The target is glycine cleavage system H protein from Flavobacteriales: MLIPKNHYYTENHLWLRKIGLYDFCVGITDFAQKEIGEIHLVEYMRQESIIGKENHFGAIHGINKTFSLVAPCEFQIVEMNENVAVKPSHINTDPYNSWFFILSTHISTNEFLTCEEYLQITK

The starting binder is an antibody Fv: VH: QVQLQQSGPRLVRPSQTLSLTCAISGDLALTDRSAWSWIRQSPSRGLEWLGRTVYFSQWTNKYAVSVESRITVNPDTSRNQFTLQLNSVTPEDTALYYCARMKFGEDKPFYFDYWGQGTLVTVSS VL: QSALTQPASVSGSPGQSITISCTGTSSVEFFFNRVHWYQQHPDKAPKVLLYEVSQRPSGVSSRFSGSKSGNTASLTISGLQAEDQADYHCQSYVLFLVAVFGGGTKLTVL

Predicted structure:
């Protein structure tokens, strides 16, 4: 439905907005928040300073289901958004401004999906 | 040209709160893509980054671990300024205090491009 | 304790080359391409001299150059001039927009 062109995407329904040379804000897509329903809890499970590709690192709990957060690449969490933890329902109303955390990675943006590529996987 | 103009007391007694203000002039708003920092300088420690506030749809703050329990950095968009509050000061907080701006963006290097003039603050009885 | 270490002082004569080192701990390793250098004359705020290891802002002489090997960044000043006498600071990051500075190096030009 809404898929901003100025973002990158993953097959696991994360969006990434580039905010520095190596740095991205990260959240879940409008598609994902619709599948989850009204969100009442966001939780991270973080034991390492660096998280490997395809590792589970958190979960989002909504009325329809629990959504697992899966790492799109090797990265380090460099900032967390405390405001999303306080009011998780903002993800449902404004998913592309409700970033969960900032990651830093040396992985090329070529490893992520474009808006057009992500649209194809949501059909 | 953009200027960061500092104000605040030069002498503060131990255990009191140090409060400084940094006013931004020119064509620059606090909500531009910028991080707004306080940095201090002393002969024994050199430059020491203390903390910053930054706007990402809402304000977020980060502080140096060494002062994290005592520091607050507050934006004031209506006056286009930001403040430092450092509680429970000791003589070791005596330093030259700067405010500074760091521009950020997907193609931007993250360095401090604007600095205030500096405020020498002495903490003594 | 700073995560960046610089020599306290360095000196040279006009026309010589000098190098100032900045060595980081593992806490800055992930951000090592973001090493910046500032020049600070007496009673003035620091001013960026180099960014991203080796990049010169407009107006900075090509006599200033930078490099990095492992966790050590270097600032080289060639053709040393009297006006180069200043303090030099390196800077990097430990988290997003969370800066750390070296202790600073005083350069004396004889």
């Amino acid at each position: 439905m809404l898929i901003p062109k100025n973002h990158y995407y993953t097959e696991n329904h994360l969006w990434l907005r580039k905010i520095g040379l190596y740095d991205f804000c990260v959240g879940i897509t409008d598609f994902a928040q619709k599948e989850i329903g009204e969100i009442h809890l966001v939780e991270y499970m973080r034991q390492e300073s660096i998280i490997g590709k395809e590792n589970h690192f958190g979960a989002i709990h909504g009325i329809n289901k629990t959504f697992s957060l899966v790492a799109p690449c090797e990265f380090q969490i460099v900032e967390m958004n405390e405001n999303v933890a306080v009011k998780p329902s903002h993800i449902n109303t404004d998913p592309y401004n409700s970033w969960f955390f900032i990651l830093s990675t040396h992985i090329s943006t070529n490893e992520f999906l474009t808006c057009e590529e992500y649209l194809q996987i949501t059909k | 040209q953009v200027q960061l103009q500092q104000s605040g007391p030069r002498l503060v007694r131990p255990s009191q709160t140090l409060s400084l203000t940094c006013a931004i002039s020119g064509d620059l708003a606090l909500t531009d893509r910028s991080a707004w920092s306080w940095i201090r300088q002393s002969p024994s420690r050199g430059l020491e980054w203390l903390g910053r506030t930054v706007y990402f749809s809402q304000w977020t703050n980060k502080y140096a671990v060494s002062v994290e329990s005592r520091i607050t950095v507050n934006p004031d968009t209506s006056r286009n300024q930001f403040t430092l509050q450092l509680n429970s000061v000791t003589p070791e907080d005596t330093a030259l205090y700067y405010c500074a701006r760091m521009k950020f963006g997907e193609d931007k290097p993250f360095y401090f491009d604007y600095w205030g003039q500096g405020t020498l603050v002495t903490v003594s009885s | 304790q700073s995560a960046l270490t610089q020599p306290a002082s360095v000196s040279g004569s006009p026309g010589q080359s000098i190098t100032i080192s900045c060595t980081g701990t593992s806490s800055v390793e992930f951000f090592f391409n973001r090493v910046h250098w500032y020049q600070q004359h007496p009673d003035k705020a620091p001013k960026v001299l180099l960014y991203e290891v080796s990049q010169r802002p407009s107006g900075v002489s090509s006599r200033f150059s930078g490099s990095k090997s492992g966790n050590t960044a270097s600032l080289t000043i060639s053709g040393l001039q009297a006006e180069d006498q200043a303090d030099y600071h390196c800077q990097s990051y430990v988290l997003f927009l969370v800066a750390v500075f070296g202790g600073g190096t005083k350069l004396t030009v004889l």

The site is mostly strand surface, where hydrophobic I19, V78 and I102 are joined by acidic D23 and E79, and loops contribute L21, Y22, W99 and H106. At the start, CDR-H2 covers I19, W99 and E79, CDR-H3 runs past K18 and G20, CDR-L1 meets Y22, D23 and H106, and CDR-L3 reaches V78 and I102. Binder residues are marked heavy or light, and unmarked ones belong to the target. Numbering is sequential along each chain and follows no antibody scheme.

Every statement about binding is inferred from predicted structures, and nothing is measured. Each candidate is compared with the parent sequence, meaning the best design up to that point.

Here's my read on light R34K: probably a large loss in predicted affinity. In CDR-L1, light R34 lies against Y22 and forms a salt bridge with D23. With lysine, the binder cannot be placed reliably, so there are no new contacts to inspect. Since the charge is preserved, the likely cause is the loss of arginine's reach and flat guanidinium group, which can engage a ring and a carboxylate together. Arginine stays.

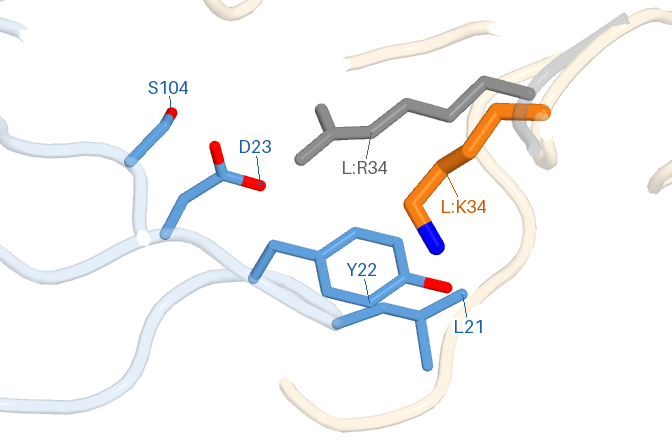
Light R34K is laid onto the parent pose near L21, Y22, D23 and S104, with the old side chain gray, the new one orange and target residues blue. Dashes in these pictures mark polar contacts in a single prediction; some don't hold up in repeat predictions, and the text doesn't count them.

Applied to this binder, heavy F56L is predicted to benefit binding. The CDR-H2 phenylalanine touches I19, W99 and I102, whereas leucine settles against W99 and adds a backbone hydrogen bond to it. Nearby, heavy S57 gains a hydrogen bond to N97, and heavy T60 meets W99. The smaller hydrophobic side chain may let the whole loop sit closer. This candidate becomes the parent sequence.

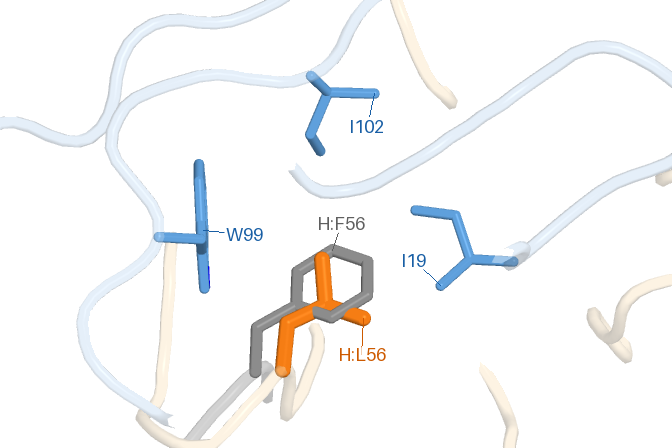
Heavy F56L is shown with I19, W99 and I102.

With light F96Y, modelled binding deteriorates. The CDR-L3 phenylalanine sits among I19, D23, V78, E79 and I102, and its backbone pairs with that of V78. Tyrosine gains a hydrogen bond to the I19 backbone but gives up the E79 contact and the V78 pairing. Heavy G105 also loses its backbone bond with I19, and light E52 leaves L21. Accommodating a hydroxyl in this largely hydrophobic patch seems to disturb the neighbouring loops, and the replacement is dropped.

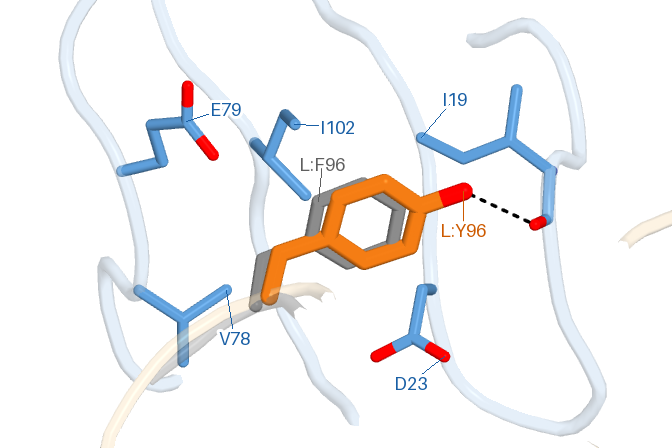
Light F96Y is shown with I19, D23, V78, E79 and I102.

Of the parent sequence and the light F32L candidate, neither is predicted to bind better. The CDR-L1 phenylalanine rests on H106, while leucine finds no lasting contact. That interaction appears to contribute little, and the parent sequence stands.

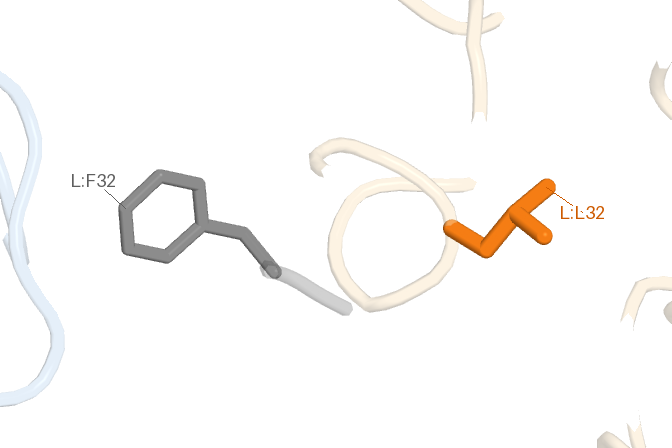
Light F32L is shown with the old binder laid onto the new pose and no target residue close enough to draw.

My read on heavy R52K is probably no real difference in computed affinity. Either residue forms the CDR-H2 salt bridge with E79, so a positive charge seems sufficient here, unlike at light 34. Heavy L56 picks up C25 while heavy K62 loses E79. Arginine is retained.

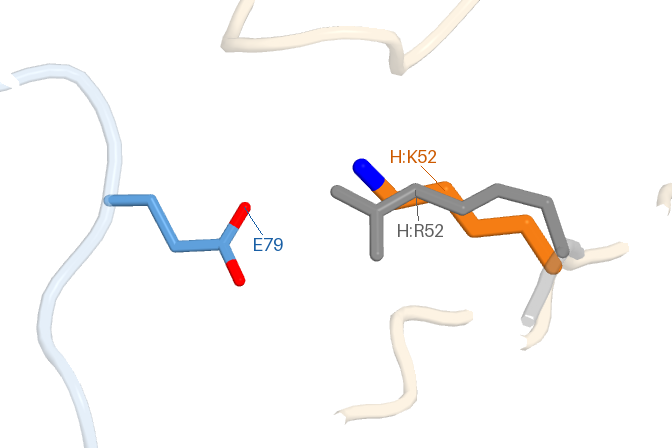
Heavy R52K is shown with E79.

In this binder, light F32G is predicted to be neutral for binding. Removing the side chain loses its contact with H106, while light F31 gains one with Q76. The neighbour may compensate, though the leucine result already suggests that the ring is dispensable. Glycine is not carried forward.

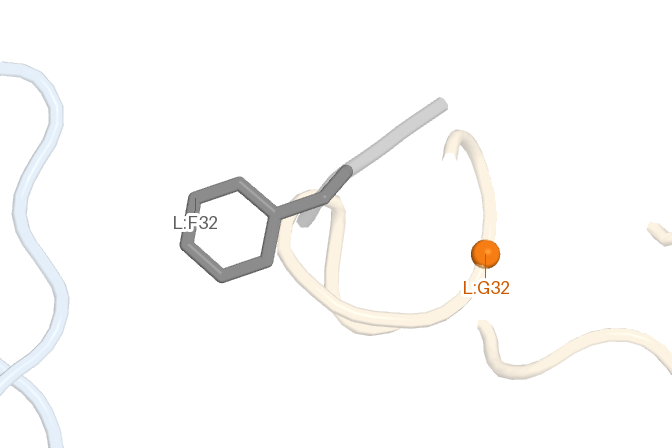
Light F32G is shown with the old binder laid onto the new pose and no target residue within drawing range.

With heavy E106M, predicted binding weakens. The CDR-H3 glutamate lies along K18 and makes a backbone hydrogen bond to it. Methionine keeps the contact but loses the bond. An acidic residue may hold the loop better beside this lysine, although no salt bridge is seen. Glutamate stays.

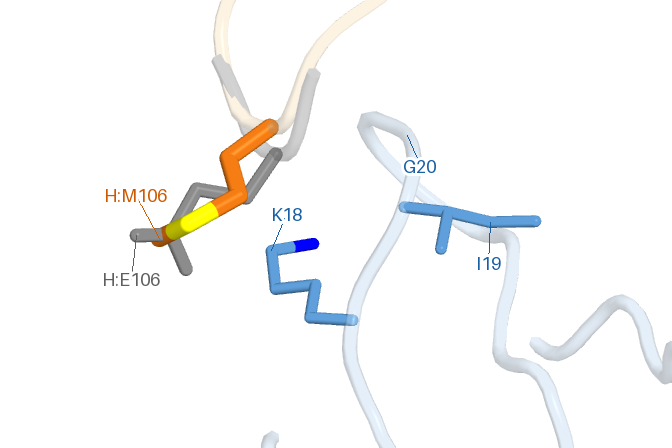
Heavy E106M is shown with K18, I19 and G20.

Between the parent sequence and heavy F104L, the better predicted binder is the candidate. Both side chains only graze I19, and the differences lie elsewhere. In CDR-H3, heavy G105 and heavy K108 gain backbone-to-backbone hydrogen bonds with G20 and L21, respectively, and heavy L56 in CDR-H2 reaches C25. Less bulk plausibly lets CDR-H3 align with the target backbone, outweighing the loss at V78 of the light L95 contact and the light F96 backbone bond. This candidate becomes the parent sequence.

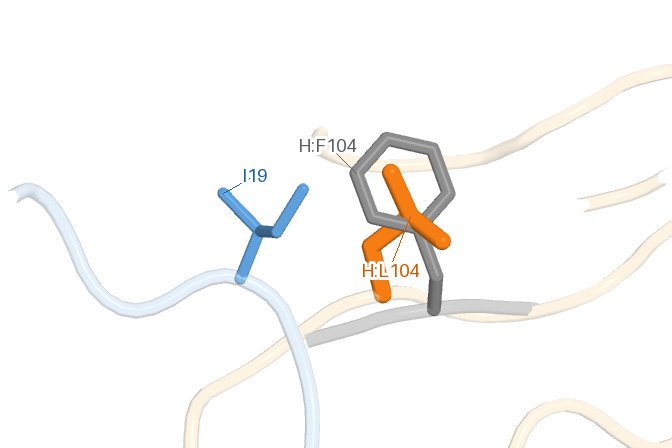
Heavy F104L is shown with I19.

I read light N33D as probably making no real difference to predicted affinity. The CDR-L1 asparagine skims Y22 and H106, and aspartate skims only H106, so the new charge has little to engage. The bond between heavy K108 and L21 disappears without evident cost. The parent sequence is unchanged.

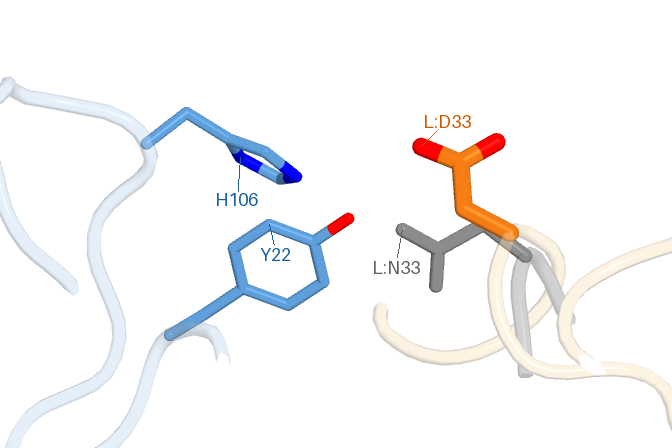
Light N33D is shown with Y22 and H106.

Applied here, light F31Y is expected to be neutral for binding. The CDR-L1 phenylalanine leans on V78, which tyrosine hardly reaches, and light R34 loses a hydrogen bond to S104. Neither interaction appears decisive, and phenylalanine remains.

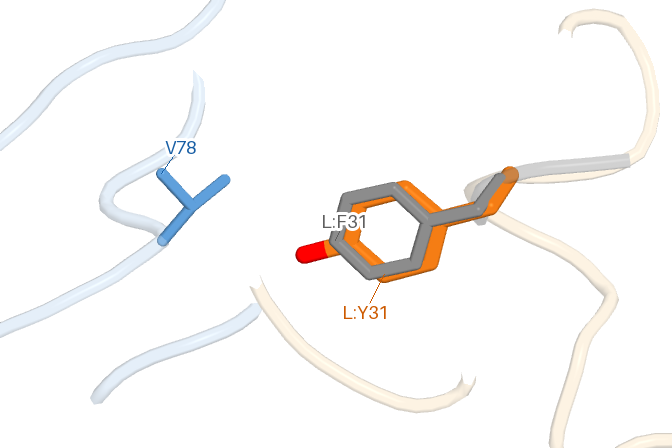
Light F31Y is shown with V78.

With heavy A29V, modelled binding improves over the parent sequence. Neither residue at this CDR-H1 position keeps contact with the target. However, heavy D32 gains a salt bridge with R17, heavy T60 hydrogen-bonds to E79, and light L95 returns to V78. The branched valine may steady the loop and so position heavy D32, but the contacts do not establish a mechanism. The replacement is carried forward.

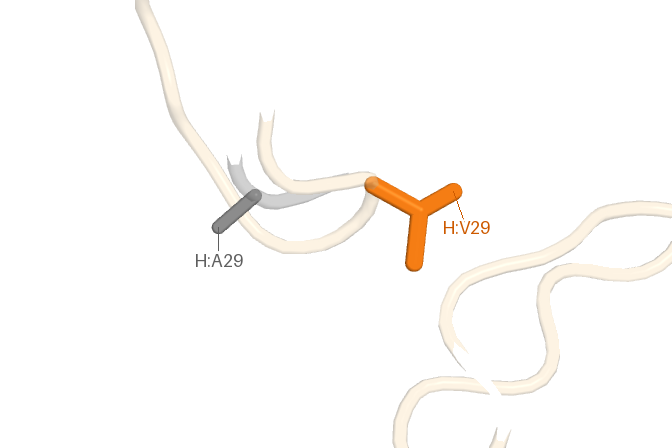
Heavy A29V is shown with the old binder laid onto the new pose and no target residue near enough to draw.

Of the parent sequence and light L95Y, the parent is predicted to bind better. Leucine in CDR-L3 fits against E48 and V78, whereas tyrosine only brushes Q47 and V78. The backbone bond from light F96 to V78 goes too, as does the hydrogen bond from heavy T60 to E79. The larger, rigid ring probably fits this spot poorly, and leucine stays.

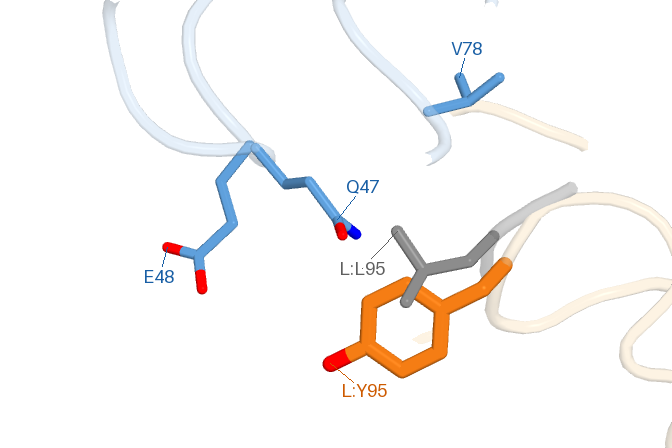
Light L95Y is shown with Q47, E48 and V78.

My read on heavy L104W is probably a large loss in computed affinity. Tryptophan makes fuller contact with I19 than leucine does, but heavy D32 loses its salt bridge with R17, heavy L56 leaves C25, and heavy E106 loses a hydrogen bond to Y8. Leucine outranks both aromatic residues here, which suggests that bulk displaces more useful contacts around it. Leucine is kept.

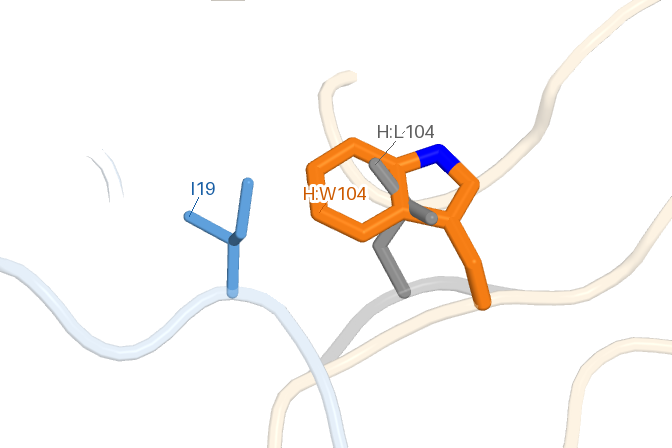
Heavy L104W is shown with I19.

In this binder, heavy K108I is predicted to have a neutral effect on binding. The CDR-H3 lysine pairs with L21 through the backbone, while isoleucine makes only glancing contact with G20 and L21. As with light N33D, that bond seems expendable, and the positive charge appears unnecessary. The parent sequence stands.

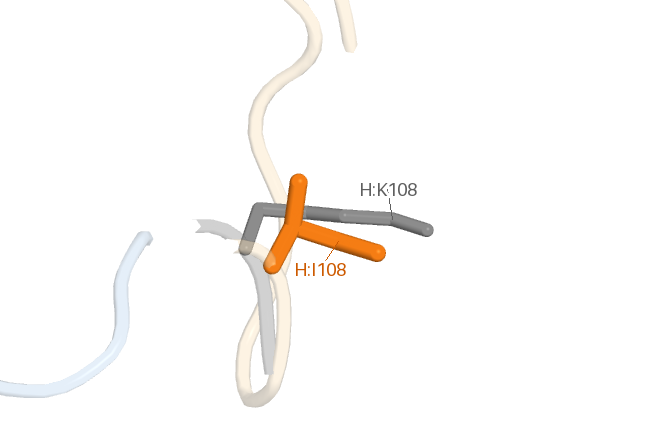
Heavy K108I is shown with no target residue close enough to draw.

With light F32Y, predicted binding holds steady. In the current parent sequence, light F32 lies against Y22, S104, T105 and H106, with a backbone hydrogen bond to Y22. Tyrosine keeps those neighbours and trades that bond for hydrogen bonds to the backbones of S104 and T105 and a backbone bond to H106. Meanwhile, heavy Q58 loses its bond to the N97 backbone. The added polar contacts bring no evident net benefit, and phenylalanine stays.

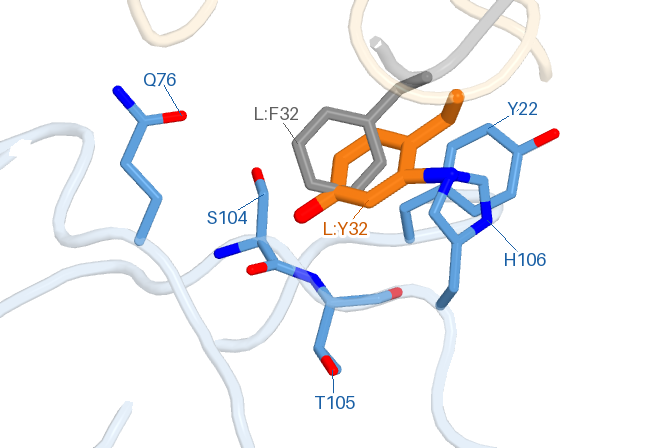
Light F32Y is shown with Y22, Q76, S104, T105 and H106.

Between the parent sequence and light F32I, the predictions favor neither. Isoleucine gives up the ring's contacts with Y22 and the S104 to H106 stretch and makes no stable ones of its own. Together with leucine, glycine and tyrosine, this suggests that a position can look well engaged yet contribute little. The replacement is not adopted.

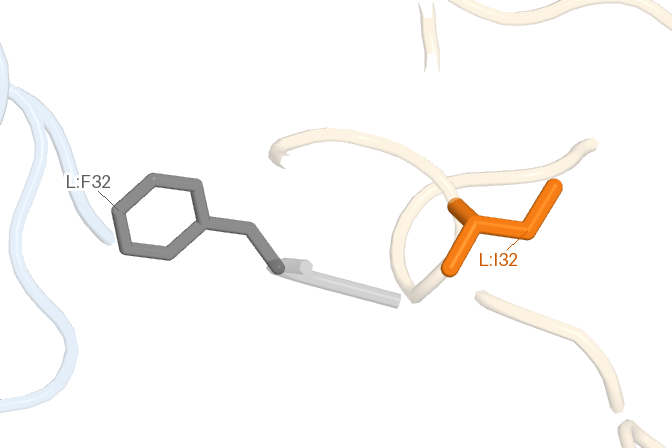
Light F32I is shown with the old binder laid onto the new pose and no target residue within drawing range.

I read heavy F110D as probably no real change in predicted affinity. The CDR-H3 phenylalanine covers I19, G20 and D23, while aspartate puts a negative charge near the acidic D23. Hydrogen bonds from heavy G105 to G20, heavy E106 to Y8 and heavy K108 to L21 are lost. Heavy R33 now touches I19 and bonds to the K18 backbone, though it also approaches the like-charged R17. These mostly unfavorable changes do not explain the even result. Phenylalanine is retained.

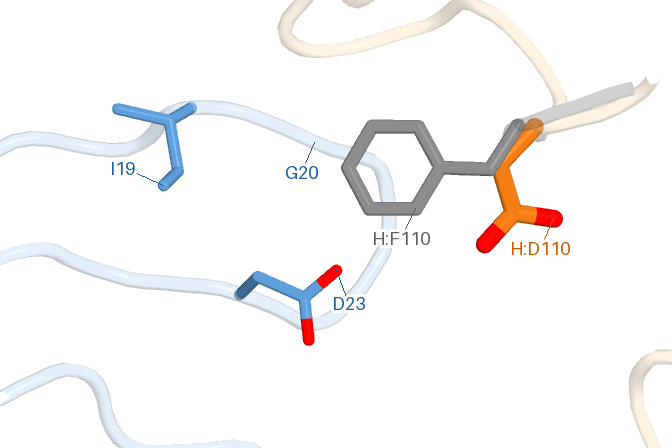
Heavy F110D is shown with I19, G20 and D23.

The best design overall carries heavy A29V+F56L+F104L and is predicted to bind far better than the start: VH: QVQLQQSGPRLVRPSQTLSLTCAISGDLVLTDRSAWSWIRQSPSRGLEWLGRTVYLSQWTNKYAVSVESRITVNPDTSRNQFTLQLNSVTPEDTALYYCARMKLGEDKPFYFDYWGQGTLVTVSS VL: QSALTQPASVSGSPGQSITISCTGTSSVEFFFNRVHWYQQHPDKAPKVLLYEVSQRPSGVSSRFSGSKSGNTASLTISGLQAEDQADYHCQSYVLFLVAVFGGGTKLTVL

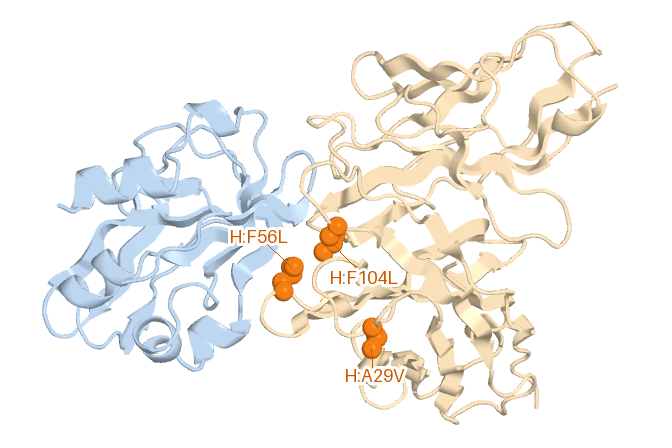
The final complex is shown with the target pale blue, the binder pale orange and the side chains that differ from the start as orange spheres.

The predictions favor a binder that covers the hydrophobic surface around I19, V78, W99 and I102 with side chains of closely matched size: leucine at heavy 56 and light 95, and phenylalanine at light 96. Around that surface they favor complementary charge, above all arginine at light 34 against Y22 and D23, along with glutamate at heavy 106 beside K18. Either arginine or lysine serves at heavy 52 opposite E79. Valine at heavy 29 and leucine at heavy 104 appear to help indirectly, by letting heavy D32 reach R17 and the CDR-H3 backbone pair with the target.

Light 31, 32 and 33 and heavy 108 and 110 tolerate the replacements tried, with no predicted gain. The replacements to avoid are lysine at light 34 and tryptophan at heavy 104, which carry the largest predicted losses, followed by tyrosine at light 95 or 96 and methionine at heavy 106.